Substitutions in a minibinder against a 4-vinyl reductase domain protein

The binder covers a largely helical surface of a 4-vinyl reductase (4VR) domain-containing protein from Myxococcota, where aliphatic and aromatic side chains lie beside a few charged ones. All structures and outcomes here are model predictions, and experiments might show different effects on binding.

Target sequence: MFKKSKSEANEPLVKGVAFRSVLTVAEEILGAEEFSRILMSMPIEERHMLQYTIVNTGWYPTSLYRYLLKVLHEESSEGGDELIRKIGAASIRRDVNGVYRMIFKVFSPETVFSVAGRMFTSYYSHGRLEIASGAGEATATYKGCFGFDRLMWIELAGCGEELILAAGGKKPRMDIIRGGDGPDCTMRLRWE

Starting design, a 63-residue minibinder: MSEYSKKVDKLLKFLDKKKGEITSLESYEKLKFLIEEIMKSDKVSEEQKSKFRKILKKVKDSL

Computed backbone of the complex, before any changes:
């Protein structure tokens, strides 16, 4: 009678390293002065979480991650979707560095797709990524990514483009062709 | 010998020189993950896979 709801799903979470990466690359892109202004514009609770509480190995609410991207999107002088896409690309550029950058240069497309899928599950508590290749392009299908919003998908599009560049692809283009507002999204990947 | 196989040989030489830079378990696990993904390719020879495994063992043993 007083049975718990089967709809009690685990809260969607993002790994702390993703938060720390966004904070780091946002400061690099915007400069310390503008980045500090944006942080100081936040309510104390959110700012304290982002500056002091989040550690790389922890897991934190996706809602806080959405808030971070929203504030960056709304409060930056560059503004808009382009900044969020740049943050995604820069985060990957930092992660694929040193010895790992040289490894990525020998990846086949199949290897890039496999790595992308496993990276996704290491950063996000819900959802999965499946990639299907076609002639001169690929389709990335994300399903069940609870907590995701439009800005998170734009960030992932930037990540995907940078992964293709790291693997030696040229002029990558990753476009949302279906969904991209909620937990499901289909993106088309094209490169030379 | 394919262009991809030549790239893999260059990577193997690079890793053999730079493996001393991998000094933590976390860095080793990342290296291992990425190398195992390369080795799934049917374009990587068994000789090349053996060389990757030796590098991974040397890095692991030196931690």
């Amino acid at each position: 009678m007083f049975k718990k709801s089967k709809s009690e799903a685990n809260e969607p979470l993002v790994k702390g390293v993703a938060f720390r990466s966004v904070l780091t690359v946002a400061e690099e892109i915007l400069g310390a002065e503008e980045f500090s202004r944006i942080l100081m514009s936040m309510p104390i609770e959110e700012r304290h979480m982002l500056q002091y509480t989040i550690v790389n190995t922890g897991w934190y609410p996706t809602s806080l991650y959405r808030y971070l991207l929203k504030v960056l999107h709304e409060e930056s002088s560059e503004g808009g979707d382009e900044l969020i896409r740049k943050i995604g690309a820069a985060s990957i550029r930092r992660d694929v560095n040193g010895v790992y950058r040289m490894i990525f240069k020998v990846f086949s497309p199949e290897t890039v797709f496999s790595v992308a899928g496993r990276m996704f599950t290491s950063y996000y508590s819900h959802g999965r990524l499946e990639i299907a290749s076609g002639a001169g392009e690929a389709t990335a299908t994300y399903k069940g990514c609870f907590g995701f919003d439009r800005l998170m998908w734009i960030e992932l599009a930037g990540c995907g483009e940078e992964l293709i560049l790291a693997a030696g692809g040229k002029k990558p283009r990753m476009d949302i062709i279906r969904g991209g507002d909620g937990p499901d999204c289909t993106m088309r990947l094209r490169w030379e | 010998m394919s262009e991809y196989s030549k790239k893999v040989d260059k990577l193997l030489k690079f890793l053999d020189k730079k493996k001393g830079e991998i000094t933590s378990l976390e860095s080793y696990e990342k290296l291992k993950f990425l190398i195992e993904e390369i080795m799934k390719s049917d374009k990587v020879s068994e000789e090349q896979k053996s060389k990757f495994r030796k590098i991974l063992k040397k890095v692991k043993d030196s931690l």

The binder's first helix lies against target Val99, Met102, Ile103 and Val106. Its second helix runs from target Asp95 and Tyr100 across Phe104 and Phe107 to Val115 and Arg118. Each trial makes substitutions in the working design, the best so far, and is compared with it.

Trial 1 changes glutamate 21 to leucine and glutamate 37 to tyrosine, and the variant is a much poorer predicted binder. Leu21 packs against target Val99, which the glutamate only grazed. Tyr37 keeps contact with target Val115 and Arg118 and reaches Phe107, but gives up a hydrogen bond to Ser114 and a salt bridge to Arg118. Those polar losses may outweigh the added packing, although the substitutions are not tested separately.

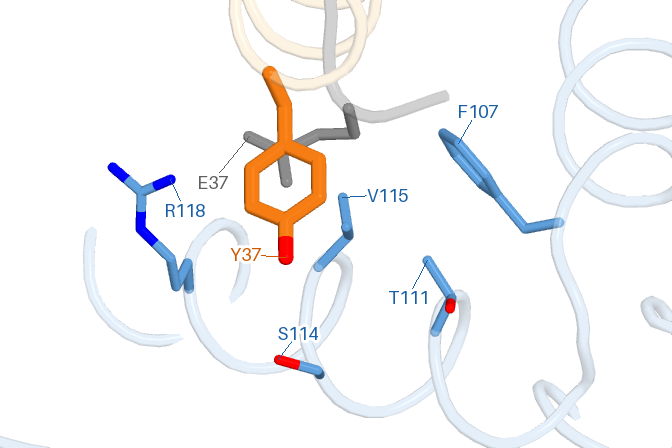
Glutamate 37 to tyrosine near target Phe107, Ser114, Val115 and Arg118, with the old side chain gray, the new one orange and target residues blue. These views use one predicted model apiece and draw its polar contacts as dashes; the description keeps to bonds found in a majority of the models.

Trial 2 combines phenylalanine 33 to aspartate with lysine 40 to tryptophan. The result is far less likely to bind, by the model, and has no reliable placement on the target. Phe33 had rested on target Val115 and Arg118, while Lys40 sat close to the like charge of Arg118. Any relief from removing that repulsion may be overwhelmed by putting a small charged group in place of a packed ring.

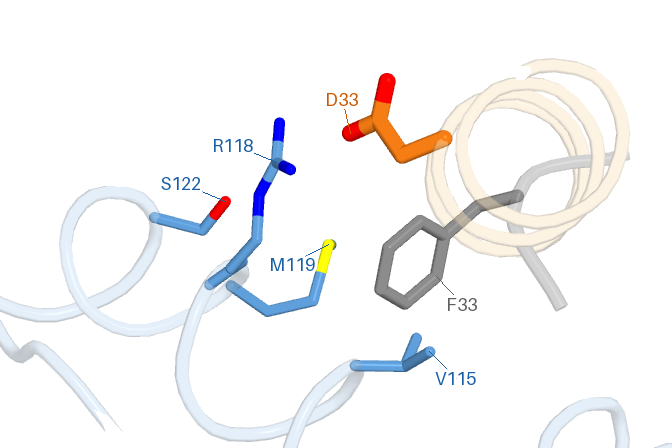
Phenylalanine 33 to aspartate beside target Val115, Arg118 and Met119.

In trial 3, glutamate 29 to lysine gives a better predicted binder, which becomes the working design. Neither side chain at this second-helix position makes steady contact with the target, so the contacts do not explain the gain. The charge reversal could act through longer-range electrostatics or the binder's own stability.

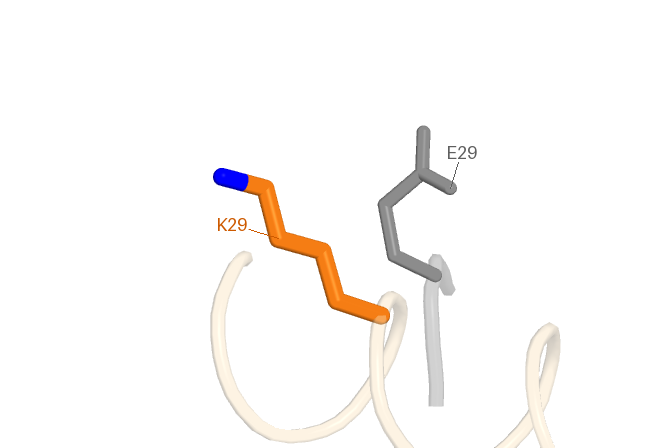
Glutamate 29 to lysine, with no target residue close enough to be drawn.

With phenylalanine 33 to valine, trial 4 is predicted to bind more weakly. The valine touches target Met119 instead of Val115 and Arg118, and binder Lys30 loses its hydrogen bond to the backbone of target Asp95. The shorter side chain probably cannot span the surface that the ring covered.

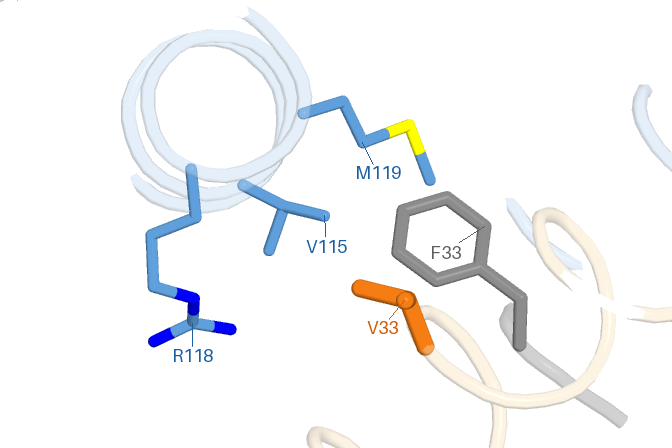
Phenylalanine 33 to valine near target Val115, Arg118 and Met119.

Trial 5, leucine 34 to tyrosine, leaves predicted binding about the same. Leu34 sits in the middle of the interface, against target Tyr100, Ile103, Phe104 and Phe107. Tyrosine keeps all of these and adds Val115, so the site appears to have room for a ring without rewarding it. The working design keeps leucine.

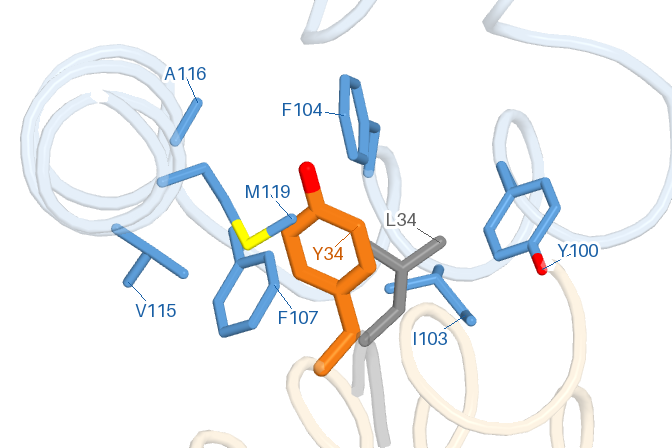
Leucine 34 to tyrosine among target Tyr100, Ile103, Phe104, Phe107 and Val115.

Trial 6 changes leucine 34 to valine, and the design is far less likely to bind, by the model. No dependable pose remains. Valine is shorter than both leucine and tyrosine and is less favorable in a helix, so it plausibly fails to reach into the target's aromatic cluster or to support the helix there.

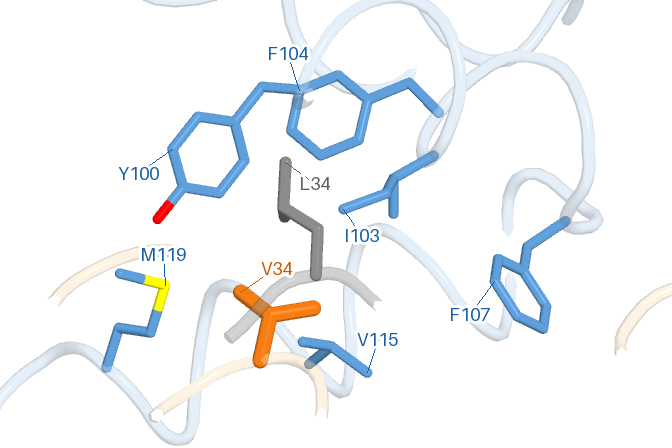
Leucine 34 to valine facing target Tyr100, Ile103, Phe104 and Phe107.

Lysine 30 to arginine, in trial 7, yields a poorer predicted binder. Arginine retains the hydrogen bond to the backbone of target Asp95 and the contact with Tyr100, but loses lysine's salt bridge and packing with Asp95. The broader charged group seems to fit less well here, with no new contact to compensate.

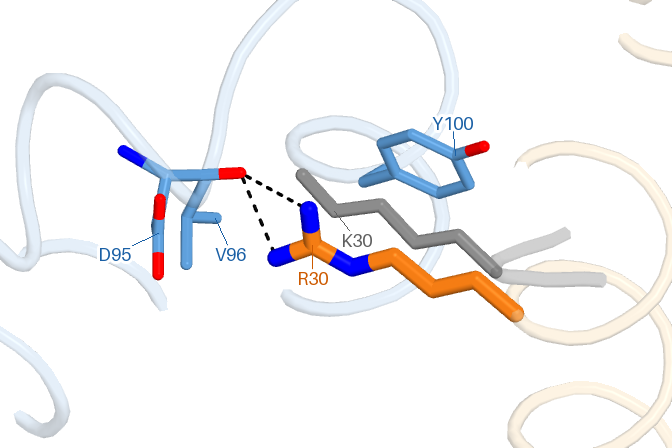
Lysine 30 to arginine beside target Asp95 and Tyr100.

Trial 8 pairs tyrosine 4 to arginine with lysine 30 to arginine and is predicted to bind much more weakly. Arg4, in the first helix, still hydrogen-bonds to the backbone of target Val106 but lacks the ring's packing there. Arg30 now holds only target Tyr100. Binder Lys7, Phe33 and Ile35 gain contacts with target Val106, Met119 and Ile103, respectively, suggesting a shifted pose. The larger drop than in trial 7 implies that Arg4 adds a cost, at least alongside Arg30.

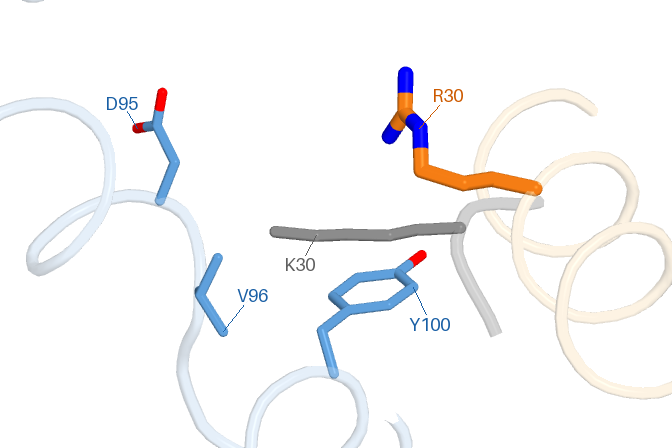
Lysine 30 to arginine in trial 8, near target Asp95, Val96 and Tyr100.

Trial 9 changes leucine 11 to phenylalanine, producing a much poorer predicted binder. Leu11 fits against target Met102, Ile103 and Val106, whereas the ring misses Met102. Binder Tyr4 also stops packing on target Val106, and binder Leu34 leaves target Phe104, although binder Glu37 gains packing on target Arg118. The bulkier side chain may prop the first helix away and disturb the second.

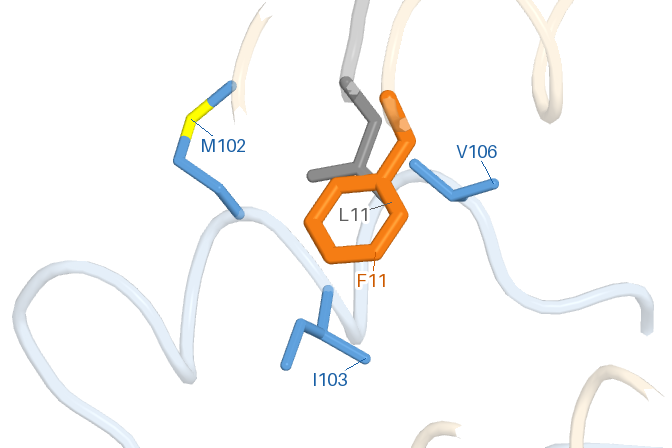
Leucine 11 to phenylalanine against target Met102, Ile103 and Val106.

In trial 10, phenylalanine 33 to tryptophan together with glutamate 37 to leucine makes the design less likely to bind, by the model. Trp33 preserves the contacts with target Val115 and Arg118. Leu37 touches only target Thr111, abandoning Ser114, Val115 and Arg118, and binder Lys30 loses its backbone partner at target Asp95. The contacts point toward position 37, but the paired change cannot establish that.

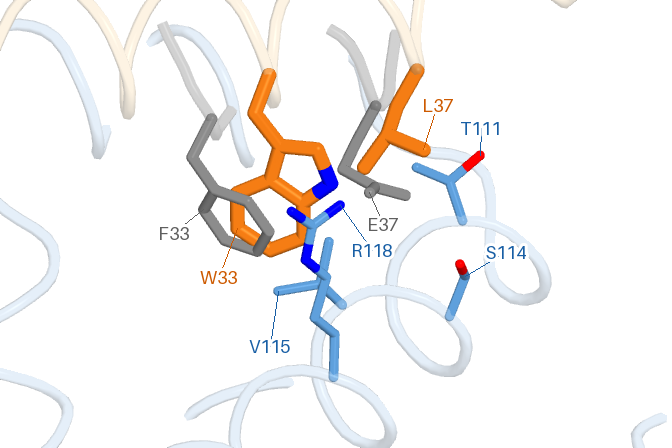
Glutamate 37 to leucine and phenylalanine 33 to tryptophan near target Thr111, Ser114, Val115 and Arg118.

Trial 11 introduces phenylalanine 33 to arginine and glutamate 37 to tryptophan. It is predicted to bind far more weakly, and its position on the target is uncertain. The pair brings a positive charge toward target Arg118 while replacing the salt-bridge partner of that residue with a bulky ring. Either change could be responsible.

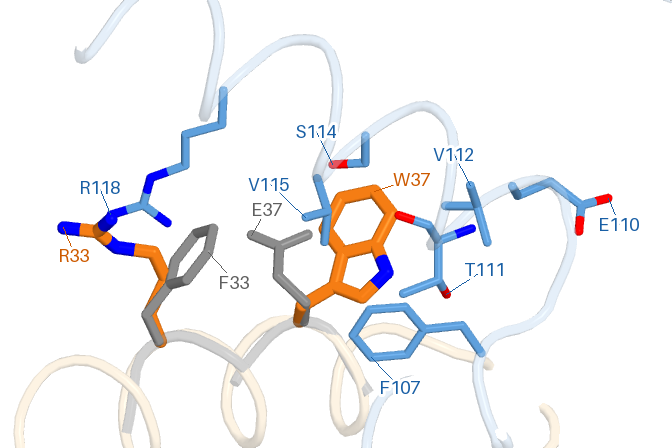
Glutamate 37 to tryptophan and phenylalanine 33 to arginine, laid onto the working design's pose near target Phe107, Ser114, Val115 and Arg118.

Trial 12 tests glutamate 37 to glycine alone, and the variant is a far poorer predicted binder that settles into no trustworthy pose. Glycine cannot supply the hydrogen bond to target Ser114, the packing on Val115 or the salt bridge with Arg118, and it may also loosen the helix. Together with the earlier variants, this suggests that glutamate suits the position.

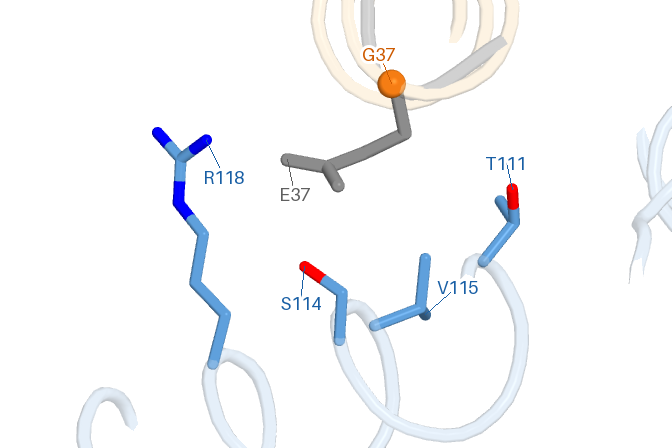
Glutamate 37 to glycine, laid onto the working design's pose near target Ser114, Val115 and Arg118.

Phenylalanine 33 to leucine, in trial 13, is predicted to bind more weakly. Leucine keeps no steady target contact where the ring covered Val115 and Arg118, and the hydrogen bond from binder Lys30 to target Asp95 again disappears. As with valine, a smaller side chain seems insufficient in this arrangement of the helix.

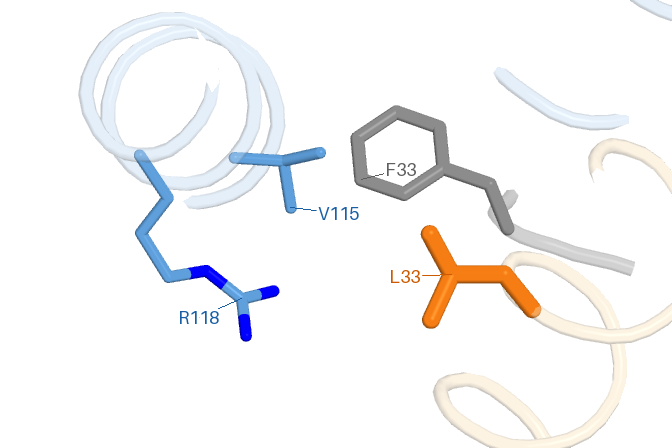
Phenylalanine 33 to leucine beside target Val115 and Arg118.

Trial 14 changes lysine 30 to phenylalanine. The variant is predicted to bind more tightly and becomes the working design. The contacts with target Asp95 are gone, but the ring packs among Tyr100, Phe104, Val115, Ala116 and Met119. Binder Glu21 now rests on target Val99, and binder Glu26 gains a salt bridge to target Lys15 and packing on Tyr123. Binder Tyr4 and Phe33 lose their packing on target Val106 and Val115, respectively. The binder appears to reseat itself, and filling a hydrophobic pocket that neither lysine nor arginine occupied probably repays the lost polar bonds.

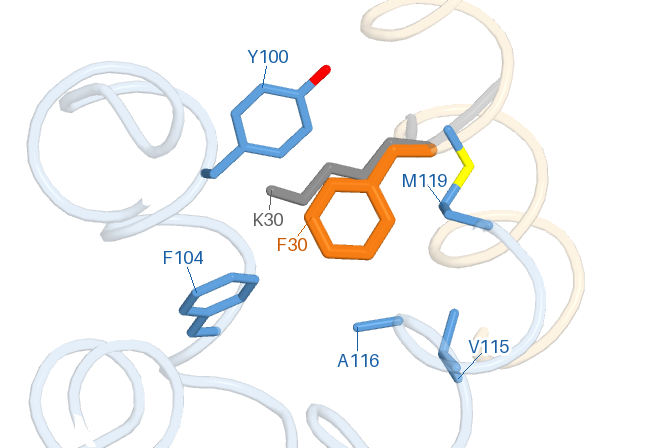
Lysine 30 to phenylalanine among target Tyr100, Phe104, Val115, Ala116 and Met119, with the earlier binder laid onto the variant's pose.

In trial 15, lysine 7 to arginine makes no appreciable difference to predicted binding and is not retained. The lysine, in the first helix, only brushes target Lys105 and Val106, and the arginine only brushes Val106. Keeping the same charge at such a peripheral position would be expected to change little.

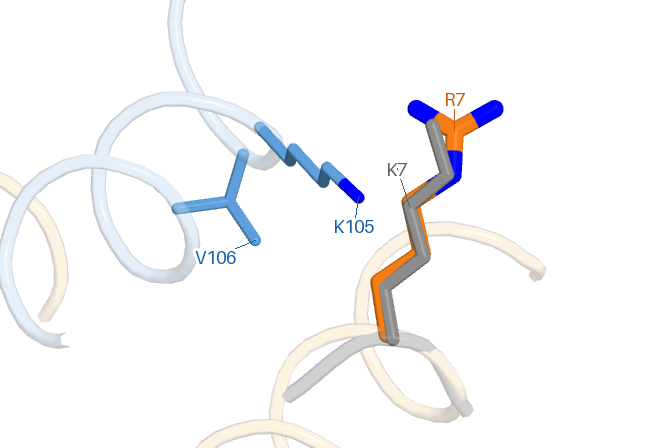
Lysine 7 to arginine near target Lys105 and Val106.

Trial 16 combines lysine 18 to histidine with serine 27 to glycine. This design is more likely to bind, by the model, and both substitutions enter the working design. Position 18 makes only glancing contact with target Val99 before and after. Gly27 keeps its backbone hydrogen bond to target Tyr100 while losing the one from the serine side chain. Glycine might allow a closer approach, but the contacts show no clear reason for the gain, and neither substitution can be credited alone.

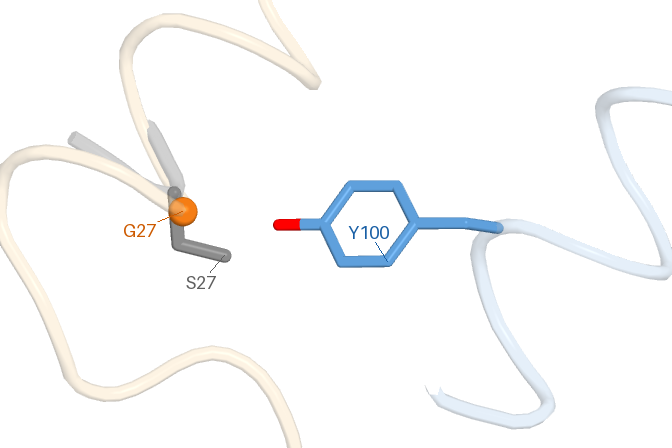
Serine 27 to glycine beside target Tyr100.

Trial 17 returns to phenylalanine 33 to leucine, which now leaves the design about as likely to bind, by the model. Both side chains pack on target Arg118 and Met119. Binder Glu26 loses contact with target Met119, binder Glu36 loses a salt bridge to target Arg118, and binder Lys40 approaches that like charge. The contrast with trial 13 suggests that position 33 matters less once binder Phe30 covers target Val115. Phe33 stays in the working design.

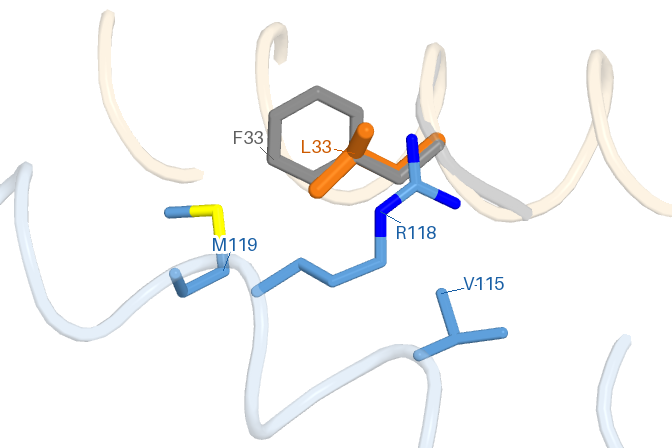
Phenylalanine 33 to leucine near target Val115, Arg118 and Met119.

Trial 18 changes phenylalanine 14 to valine and gives a poorer predicted binder. The ring, in the first helix, spans target Val99 and Met102, while valine reaches only Met102. Binder His18 picks up target Val99, but binder Leu11 loses target Met102. The smaller side chain probably leaves this hydrophobic ridge less well covered.

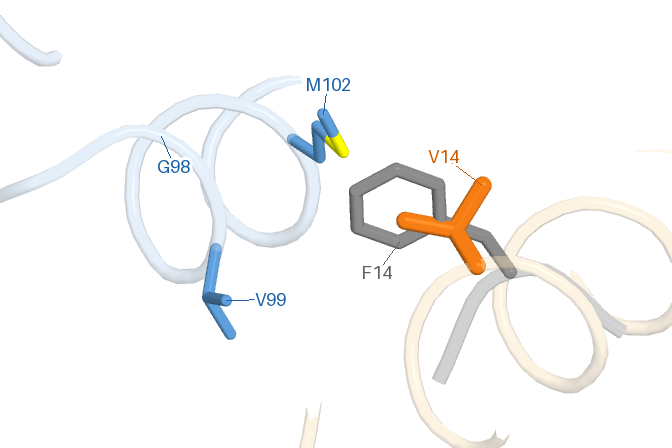
Phenylalanine 14 to valine near target Gly98, Val99 and Met102.

The best design overall is that of trial 16, which is predicted to bind far more tightly than the start and has a confidently modelled interface. It carries lysine 18 to histidine, serine 27 to glycine, glutamate 29 to lysine and lysine 30 to phenylalanine.

Final design: MSEYSKKVDKLLKFLDKHKGEITSLEGYKFLKFLIEEIMKSDKVSEEQKSKFRKILKKVKDSL

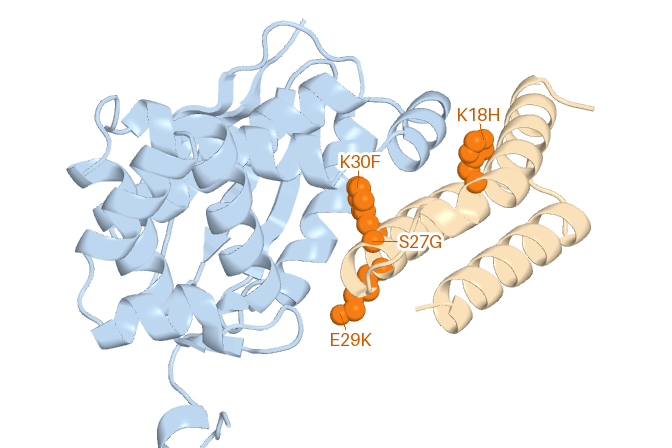
The final complex, with the target pale blue, the binder pale orange and side chains that differ from the start as orange spheres.

The predictions favor a hydrophobic core on the binder's second helix. Position 30 does best with an aromatic ring among target Tyr100, Phe104 and Met119, and position 34 needs the reach of leucine or tyrosine. Position 33 takes phenylalanine, with leucine tolerated in the final background. On the first helix, leucine at 11 and phenylalanine at 14 cover the target ridge from Val99 to Val106.

Around this core, the favored design has a backbone hydrogen bond from Gly27 to target Tyr100, Lys29 against target Met119, and salt bridges from Glu26 and Glu36 to target Lys15 and Arg118. Glutamate is also preferred at binder position 37, though it is tested only in the earlier pose and ends up packing on target Phe107, Thr111 and Val115 without its salt bridge. The predictions disfavor valine at binder positions 14, 33 and 34, phenylalanine at 11, arginine at 30 and glycine at 37, along with both paired changes that put a charge at 33.